Engineer: The target is the PHP domain-containing protein from Chloroflexota, and its sequence is MAGGLVLDLHVHTTAGSADASLRAAVLGGAARAAGLHGVLVTEHFRRWTEWEVRAVAEAQGILVIPAREWSTPLGHVLAIGLSAEDPGLRDIERLRRAADEEGALLVAAHPFRYFFDPPRPGLHPVTWRTEDPEEAATLPLFRYVDAVEVANGNCTARENAFAAAVAAVLGLPGTGGSDAHYADDLGRQVSLLPHGVHDPATLIEAIRCGAVRVLAGRDLGQFTTHPSGSSIEEVRPPLL
The binder is a 74-residue minibinder, and its starting sequence is DDFTPQEQSDATEDLLEDAGINPFDPNSDPNNPEAKKKIKEFFKRFGLKTKKDYKKKFKGPAKKYGPVIFKYLK

Structure prediction before any mutation:
């Protein structure tokens, strides 16, 4: 396979996310239709077991990596490689400590979703605003994460570009994912990974080493264009 | 001033997670004081006084989660 693996690194299903309609039973067909080799499953309320991952991956012929999206008072965090599921991990200091103990990686998920919306009351956890990435990089959330989601399918181009700018200020690697809740959402934002990524440990290493290619900032708008002239074409691998 | 369907879903999902209300868990306790506190804080934040106010402002989530959420309002 030339060019690497195309993964959607932020996916919800009915198996662990109450607001999703994407069933695990159709995940492989939907992922292939979107041009994906695989997905990171980031449920809200549980992590898939190893046998559930194997069962879906084998039955449906796609790569599945288990993870979880945690809600914290500072924002949402994707945890990759964390087996602990104590509800107390909604406390970000406890989440960080558990991740350190297990060698897990934490990603700031869609850190600027709704950040530029007018008040009514605002849906972003932070009530002050800035257009300066250096000022935004001081937000406490970023002291607790190893990576930044710089492309989220449910964010505006402005919100994603700002996340990318903040990640650059922090010197942190970026990730991209759709935040899919419906089958049609899959692949709206993707990450290109090296061959050999297949489980949490190999994904964590790829992210830490900066081996993930995400189309940050101005390229995010072009991710939704057809292959005939965008940089997104370089990340659409041949079908297996 | 109305929230989009996605905004309604995101806000309600954050409420459920913040309150520790797992809708997949049949053993949830509607008398849990921390969960009741989080639901009351949510209602206050969005100017909701009754469950009818929630149903009006959060139409989609109310159909799906209203029966669960409303148990904590008593």
Every structure and every binding effect discussed here is a computed prediction, not a measurement. The first mutant carries F46Y, in the binder's helix 2. What does F46 do before the change?

Analyst: It packs against the target's P121 and L123. With tyrosine there, the mutant ranks worse than the starting design. Y46 makes only slight contact with the target's R120 and L123. A likely reason is that the added hydroxyl makes the side chain more polar where the phenylalanine rested on nonpolar residues.

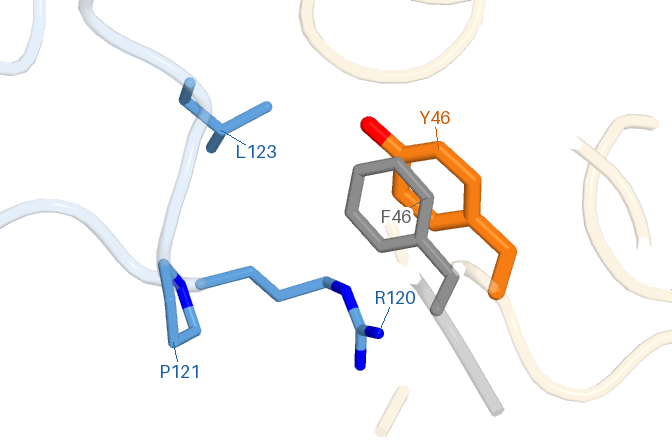
Binder change F46Y, with the old side chain in gray, the new one in orange and the target's R120, P121 and L123 in blue. Each close-up shows one of several predicted models, with close polar atoms joined by dashes; the discussion ignores those that don't recur across predictions.

Engineer: The starting design is still the best design so far, then. Next is a double change in helix 1, E7Y with D10W. What is at stake?

Analyst: Two acids facing target arginines. E7 forms a salt bridge with R120 and packs on Y114 and L123, though it also sits near the like-charged D117. D10 forms a salt bridge with R113 and hydrogen-bonds to Y114. The calculation strongly disfavors the pair. The model doesn't settle on a placement for this mutant, so there are no new contacts to read. Losing both negative charges probably hurts, but the two changes can't be separated.

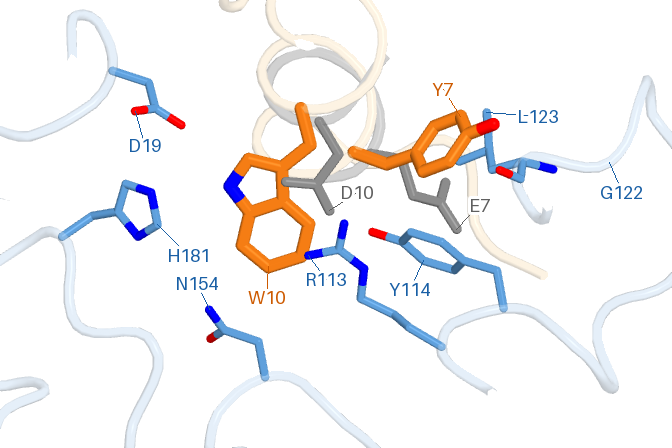
Binder changes E7Y and D10W, laid onto the earlier design's pose, near the target's R113, Y114, L123 and N154.

Engineer: Now E13N, also in helix 1.

Analyst: E13 packs on the target's D19 and H44 and hydrogen-bonds to H44, but its negative charge lies close to that of D19. The mutant is predicted to bind better, and it becomes the best design so far. N13 still packs on H44, without the hydrogen bond, while the binder's S9 now hydrogen-bonds to D19. The gain probably comes from removing a negative charge beside a target acid.

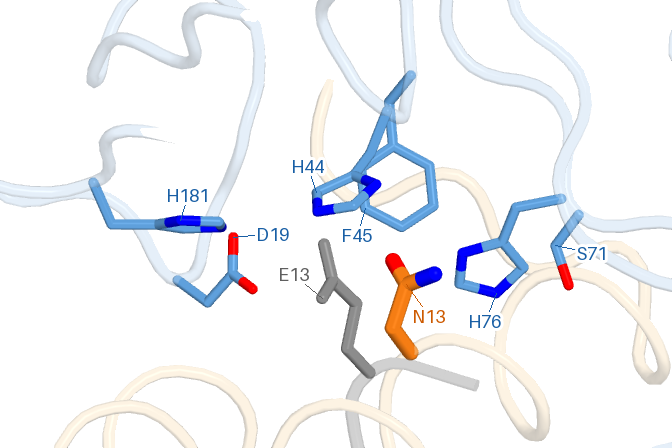
Binder change E13N, beside the target's D19, H44 and F45.

Engineer: On top of N13, try Q6N and R45F together. Q6 is in helix 1 and R45 in helix 2.

Analyst: Neither old residue does much: Q6 grazes the target's R113, Y114 and N154, and R45 grazes P121 and G122. Predicted binding is weaker with the two changes. F45 does pack on P121 and G122, but N6 no longer reaches R113, and S9 loses its hydrogen bond to D19. The contacts don't show which change is responsible, or whether the phenylalanine helps by itself.

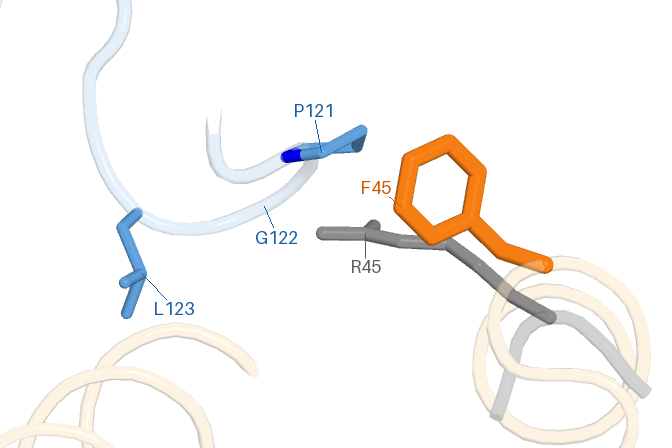
Binder change R45F, near the target's P121, G122 and L123.

Engineer: What about N13D with P23R? P23 is in the loop after helix 1.

Analyst: N13 packs on the target's H44, and P23 packs on A18 and F45. This mutant ranks far worse than the best design so far, and its side chains have no reliable modelled position. D13 would return a negative charge to the neighborhood of the target's D19, which may be part of the problem. How much P23R adds is unknown.

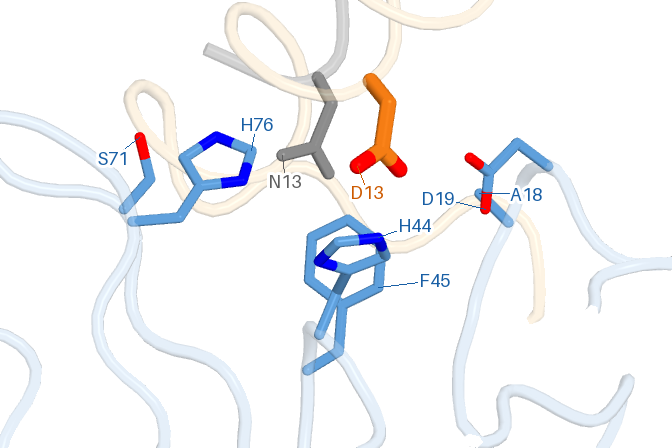
Binder change N13D, near the target's D19, H44 and F45.

Engineer: Then E7P with P23I. E7 still has its salt bridge to the target's R120 and its packing on Y114 and L123, and P23 still touches A18 and F45.

Analyst: Again the calculation comes out heavily against the mutant, with no dependable view of the new contacts. Proline has no charge, so it can't replace the salt bridge to R120, and that loss is a plausible contributor. The share belonging to P23I stays open.

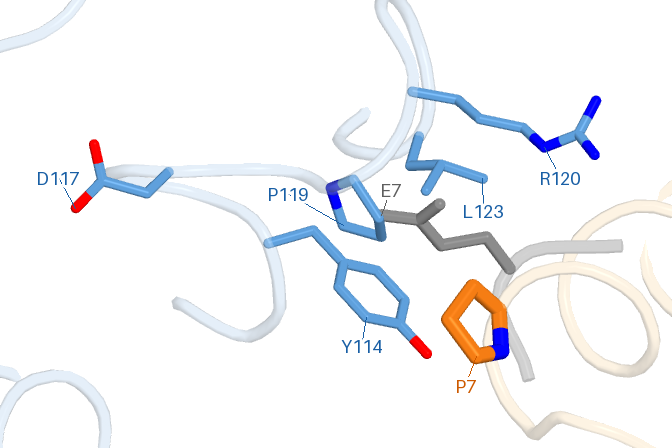
Binder change E7P, near the target's Y114, D117, R120 and L123.

Engineer: A single change next, E17F in helix 1. What does E17 hold?

Analyst: It packs on the target's F45 and S71, its side chain hydrogen-bonds to the backbone of S71, and its own backbone hydrogen-bonds to R90. The phenylalanine is favored by the calculation, and this mutant becomes the best design so far. F17 packs on H44, F45, W70 and S71, and the backbone bond to R90 remains. A large aromatic side chain probably suits this partly aromatic surface better than a charged one.

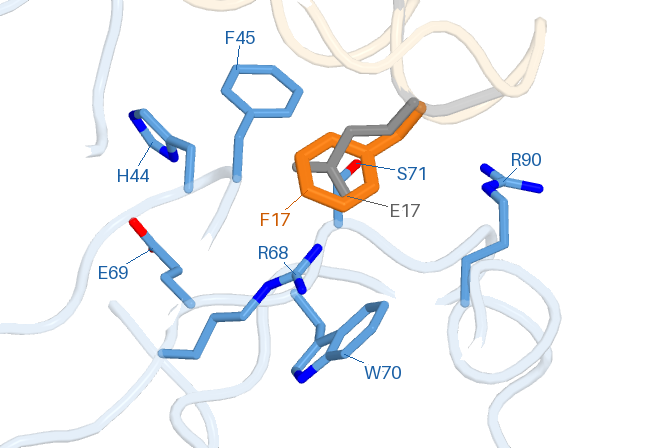
Binder change E17F, beside the target's H44, F45, W70, S71 and R90.

Engineer: Suppose F17E puts the acid back, together with N22D in the following loop.

Analyst: F17 has the packing just described, and N22 hydrogen-bonds to the backbone of the target's F45 while packing on it. The double mutant is predicted to bind far worse. E17 returns to its smaller set of contacts, and D22 only brushes F45. Losing the aromatic at 17 fits the previous result, but N22D may contribute as well.

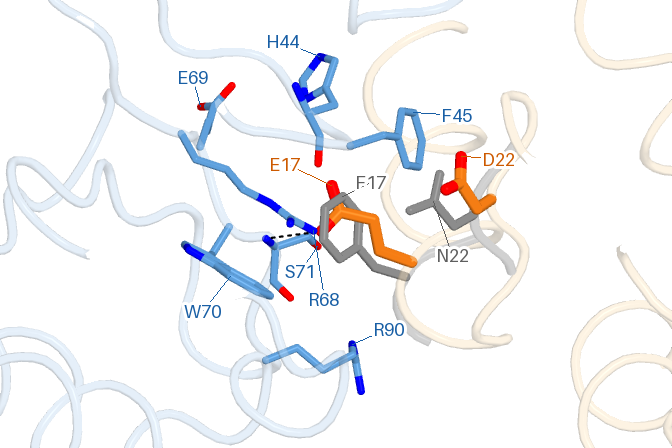
Binder changes F17E and N22D, near the target's H44, F45, W70, S71 and R90.

Engineer: Back to position 7, with E7Q alone. That keeps nearly the same size but drops the charge.

Analyst: The glutamate has its salt bridge to the target's R120, its packing on Y114 and L123, and its uneasy closeness to D117. Without the charge, the mutant ranks worse. Q7 still packs on Y114 and L123, but the salt bridge is gone. That suggests the negative charge matters here, even with D117 nearby.

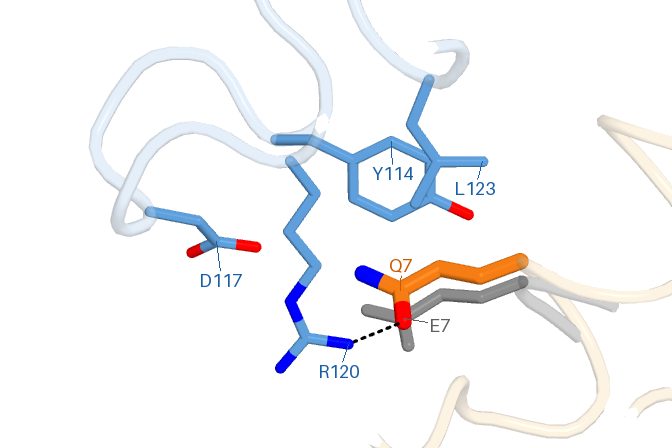
Binder change E7Q, near the target's Y114, D117, R120 and L123.

Engineer: And N13Y with P23K? As before, N13 packs on the target's H44, and P23 on A18 and F45.

Analyst: Predicted binding is much weaker. Y13 packs on D19 instead of H44, K23 keeps A18 but loses F45, and S9 loses its hydrogen bond to D19. The bulk of tyrosine may disturb this crowded spot, though the lysine could be equally to blame.

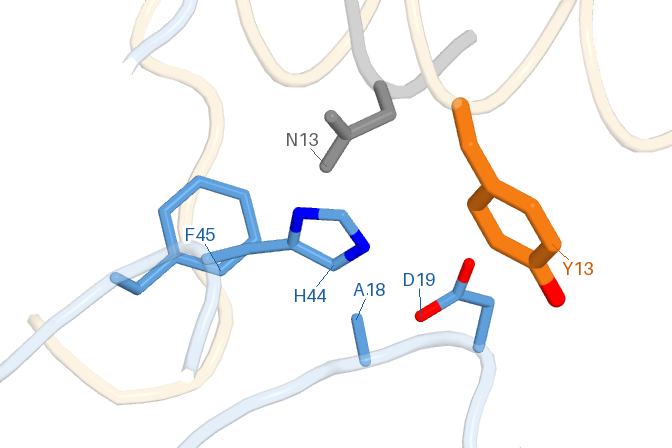
Binder change N13Y, near the target's A18, D19, H44 and F45.

Engineer: D18V, in helix 1?

Analyst: D18 forms a salt bridge with the target's R90. The valine mutant is disfavored by the calculation. V18 only grazes R90, and having no charge, it can't pair with the arginine, which is the likely reason.

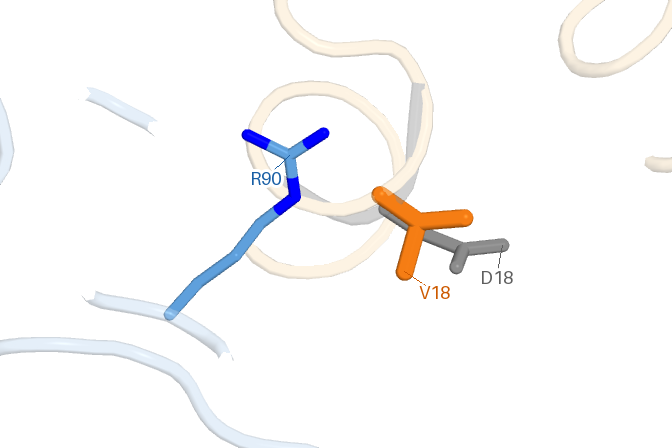
Binder change D18V, beside the target's R90.

Engineer: Now D18S, combined with F3H in the loop before helix 1.

Analyst: F3 packs on the target's R120 and L123, and D18 pairs with R90. The combination ranks far worse than the best design so far. H3 keeps L123 but not R120, and S18 barely reaches R90. Serine is neutral, so losing the charge at 18 probably costs something, as with valine. The part played by F3H can't be isolated.

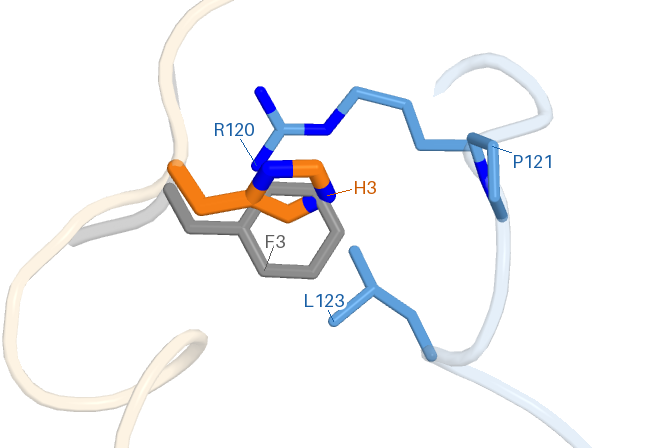
Binder change F3H, near the target's R120, P121 and L123.

Engineer: S9D is next. S9 hydrogen-bonds to the target's D19, so does an acid work there?

Analyst: Not according to the prediction, which has the mutant binding worse. D9 packs on D19, but the hydrogen bond is gone and two negative charges now sit close together. Their repulsion is the likely reason.

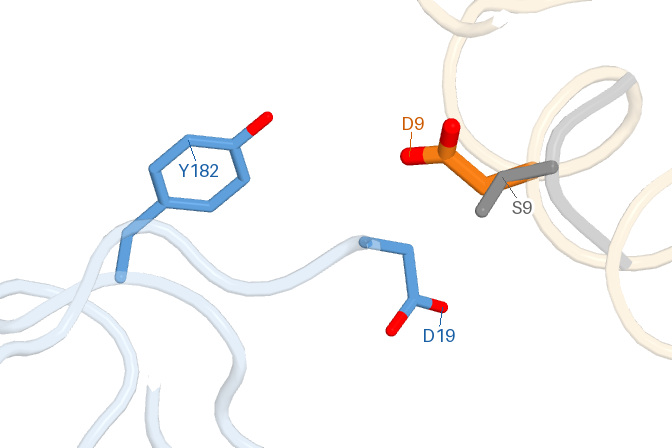
Binder change S9D, beside the target's D19 and Y182.

Engineer: Then R45I with K64A. R45 only grazes the target's P121 and G122, but K64, in helix 4, looks busier.

Analyst: It is: K64 packs on A18 and hydrogen-bonds to S21 and to the backbone of A20. Even so, predicted binding is stronger with both changes, and this mutant becomes the best design so far. I45 packs on P121, while A64 just touches A18. Elsewhere, Q6 gains packing on R113 and a hydrogen bond to N154. A nonpolar side chain beside a proline is a reasonable match, but neither change can claim the gain alone.

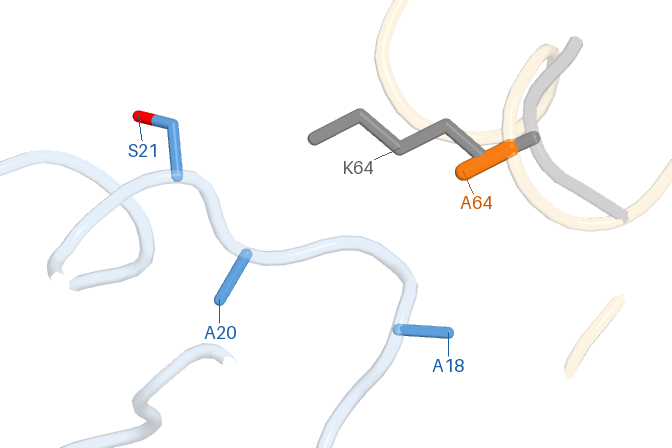
Binder change K64A, near the target's A18, A20 and S21.

Engineer: In that background, E7D keeps the charge on a shorter side chain.

Analyst: E7 now also makes a backbone hydrogen bond to the target's Y114, alongside its salt bridge to R120 and its packing on Y114 and L123. The aspartate mutant still ranks worse. D7 pairs with R113 instead of R120, and Q6 loses its contacts with R113 and N154. The shorter side chain probably explains the switch, so charge alone doesn't seem to be enough.

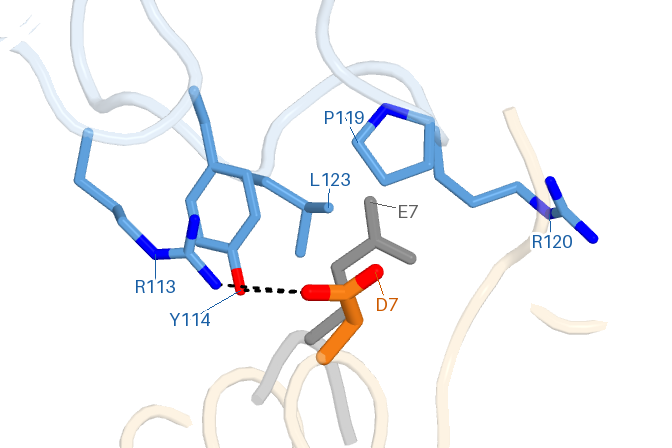
Binder change E7D, near the target's R113, Y114, P119, R120 and L123.

Engineer: And E7W, trading those same glutamate contacts for a large aromatic?

Analyst: The calculation places it below the best design so far. W7 packs widely, on Y114, P119, R120 and L123, and keeps the backbone bond to Y114. But the salt bridge is lost, and F3 gives up its packing on R120 and L123. More contact at one position doesn't appear to make up for that.

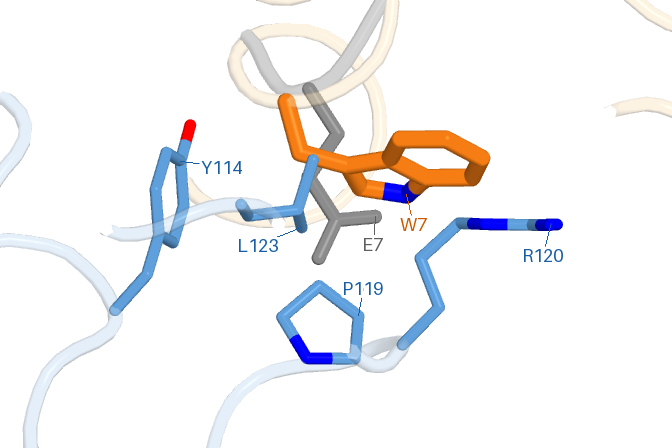
Binder change E7W, near the target's Y114, P119, R120 and L123.

Engineer: F46M with P61F? F46 now packs on the target's G122, and P61, in helix 4, packs on D19.

Analyst: Predicted binding is about the same, so the best design so far stays. M46 barely meets G122, F61 still packs on D19, and Y65 loses its hydrogen bond to D19. Opposing effects could be cancelling, but the contacts can't show that.

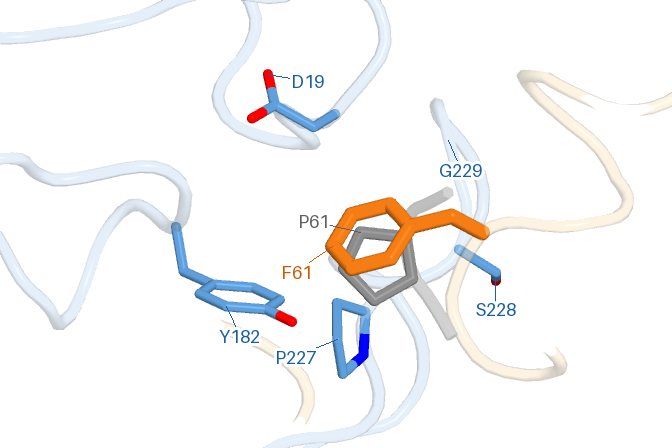
Binder change P61F, near the target's D19, Y182 and P227.

Engineer: D18E, then. In this background D18 only grazes the target's R90.

Analyst: The ranking hardly moves, and nothing is carried forward. E18 grazes R90 just as D18 does. Both are acids, which may be why the swap is neutral.

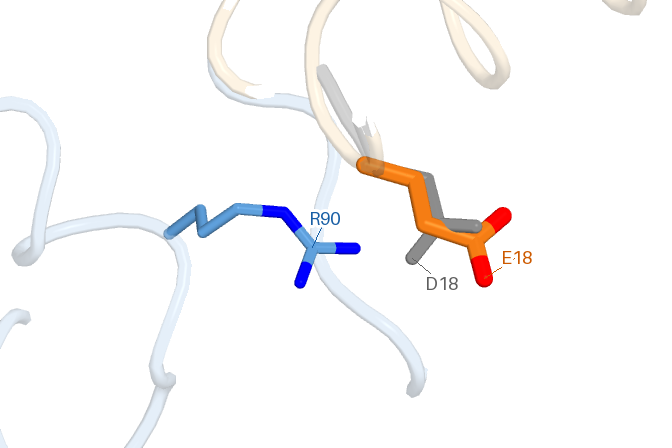
Binder change D18E, beside the target's R90.

Engineer: Which design finishes as the best overall?

Analyst: The one carrying E13N, E17F, R45I and K64A, which is predicted to bind far better than the starting design. Its sequence is DDFTPQEQSDATNDLLFDAGINPFDPNSDPNNPEAKKKIKEFFKIFGLKTKKDYKKKFKGPAKAYGPVIFKYLK

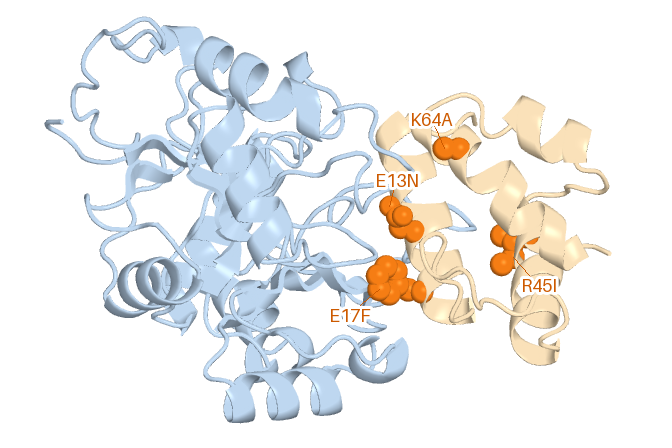
The whole final complex, with the target in pale blue, the binder in pale orange and the side chains that differ from the start as orange spheres.

Engineer: So what does this target want from a binder?

Analyst: The predictions favor a helix 1 that matches its charges to the target's. Position 7 wants glutamate, facing R120: glutamine, aspartate and tryptophan each rank worse alone. D10 pairs with R113, though it is tested only alongside a change at 7. Position 18 favors an acid near R90, either aspartate or glutamate.

Near the target's D19, avoid adding negative charge. Position 9 suits a small, polar serine, and position 13 favors asparagine over glutamate. Aspartate and tyrosine at 13 also do badly, but only in double mutants.

Position 17 wants a large aromatic, to cover H44, F45, W70 and S71. Around P121 to L123, position 46 favors phenylalanine over the more polar tyrosine, while methionine is tested only in a neutral pair. Isoleucine at 45 and alanine at 64 are favored together, so their separate worth is unknown.

The loop residues F3, N22 and P23 are best kept for now. Every mutant that alters them ranks far worse, but always with a second change that could share the blame.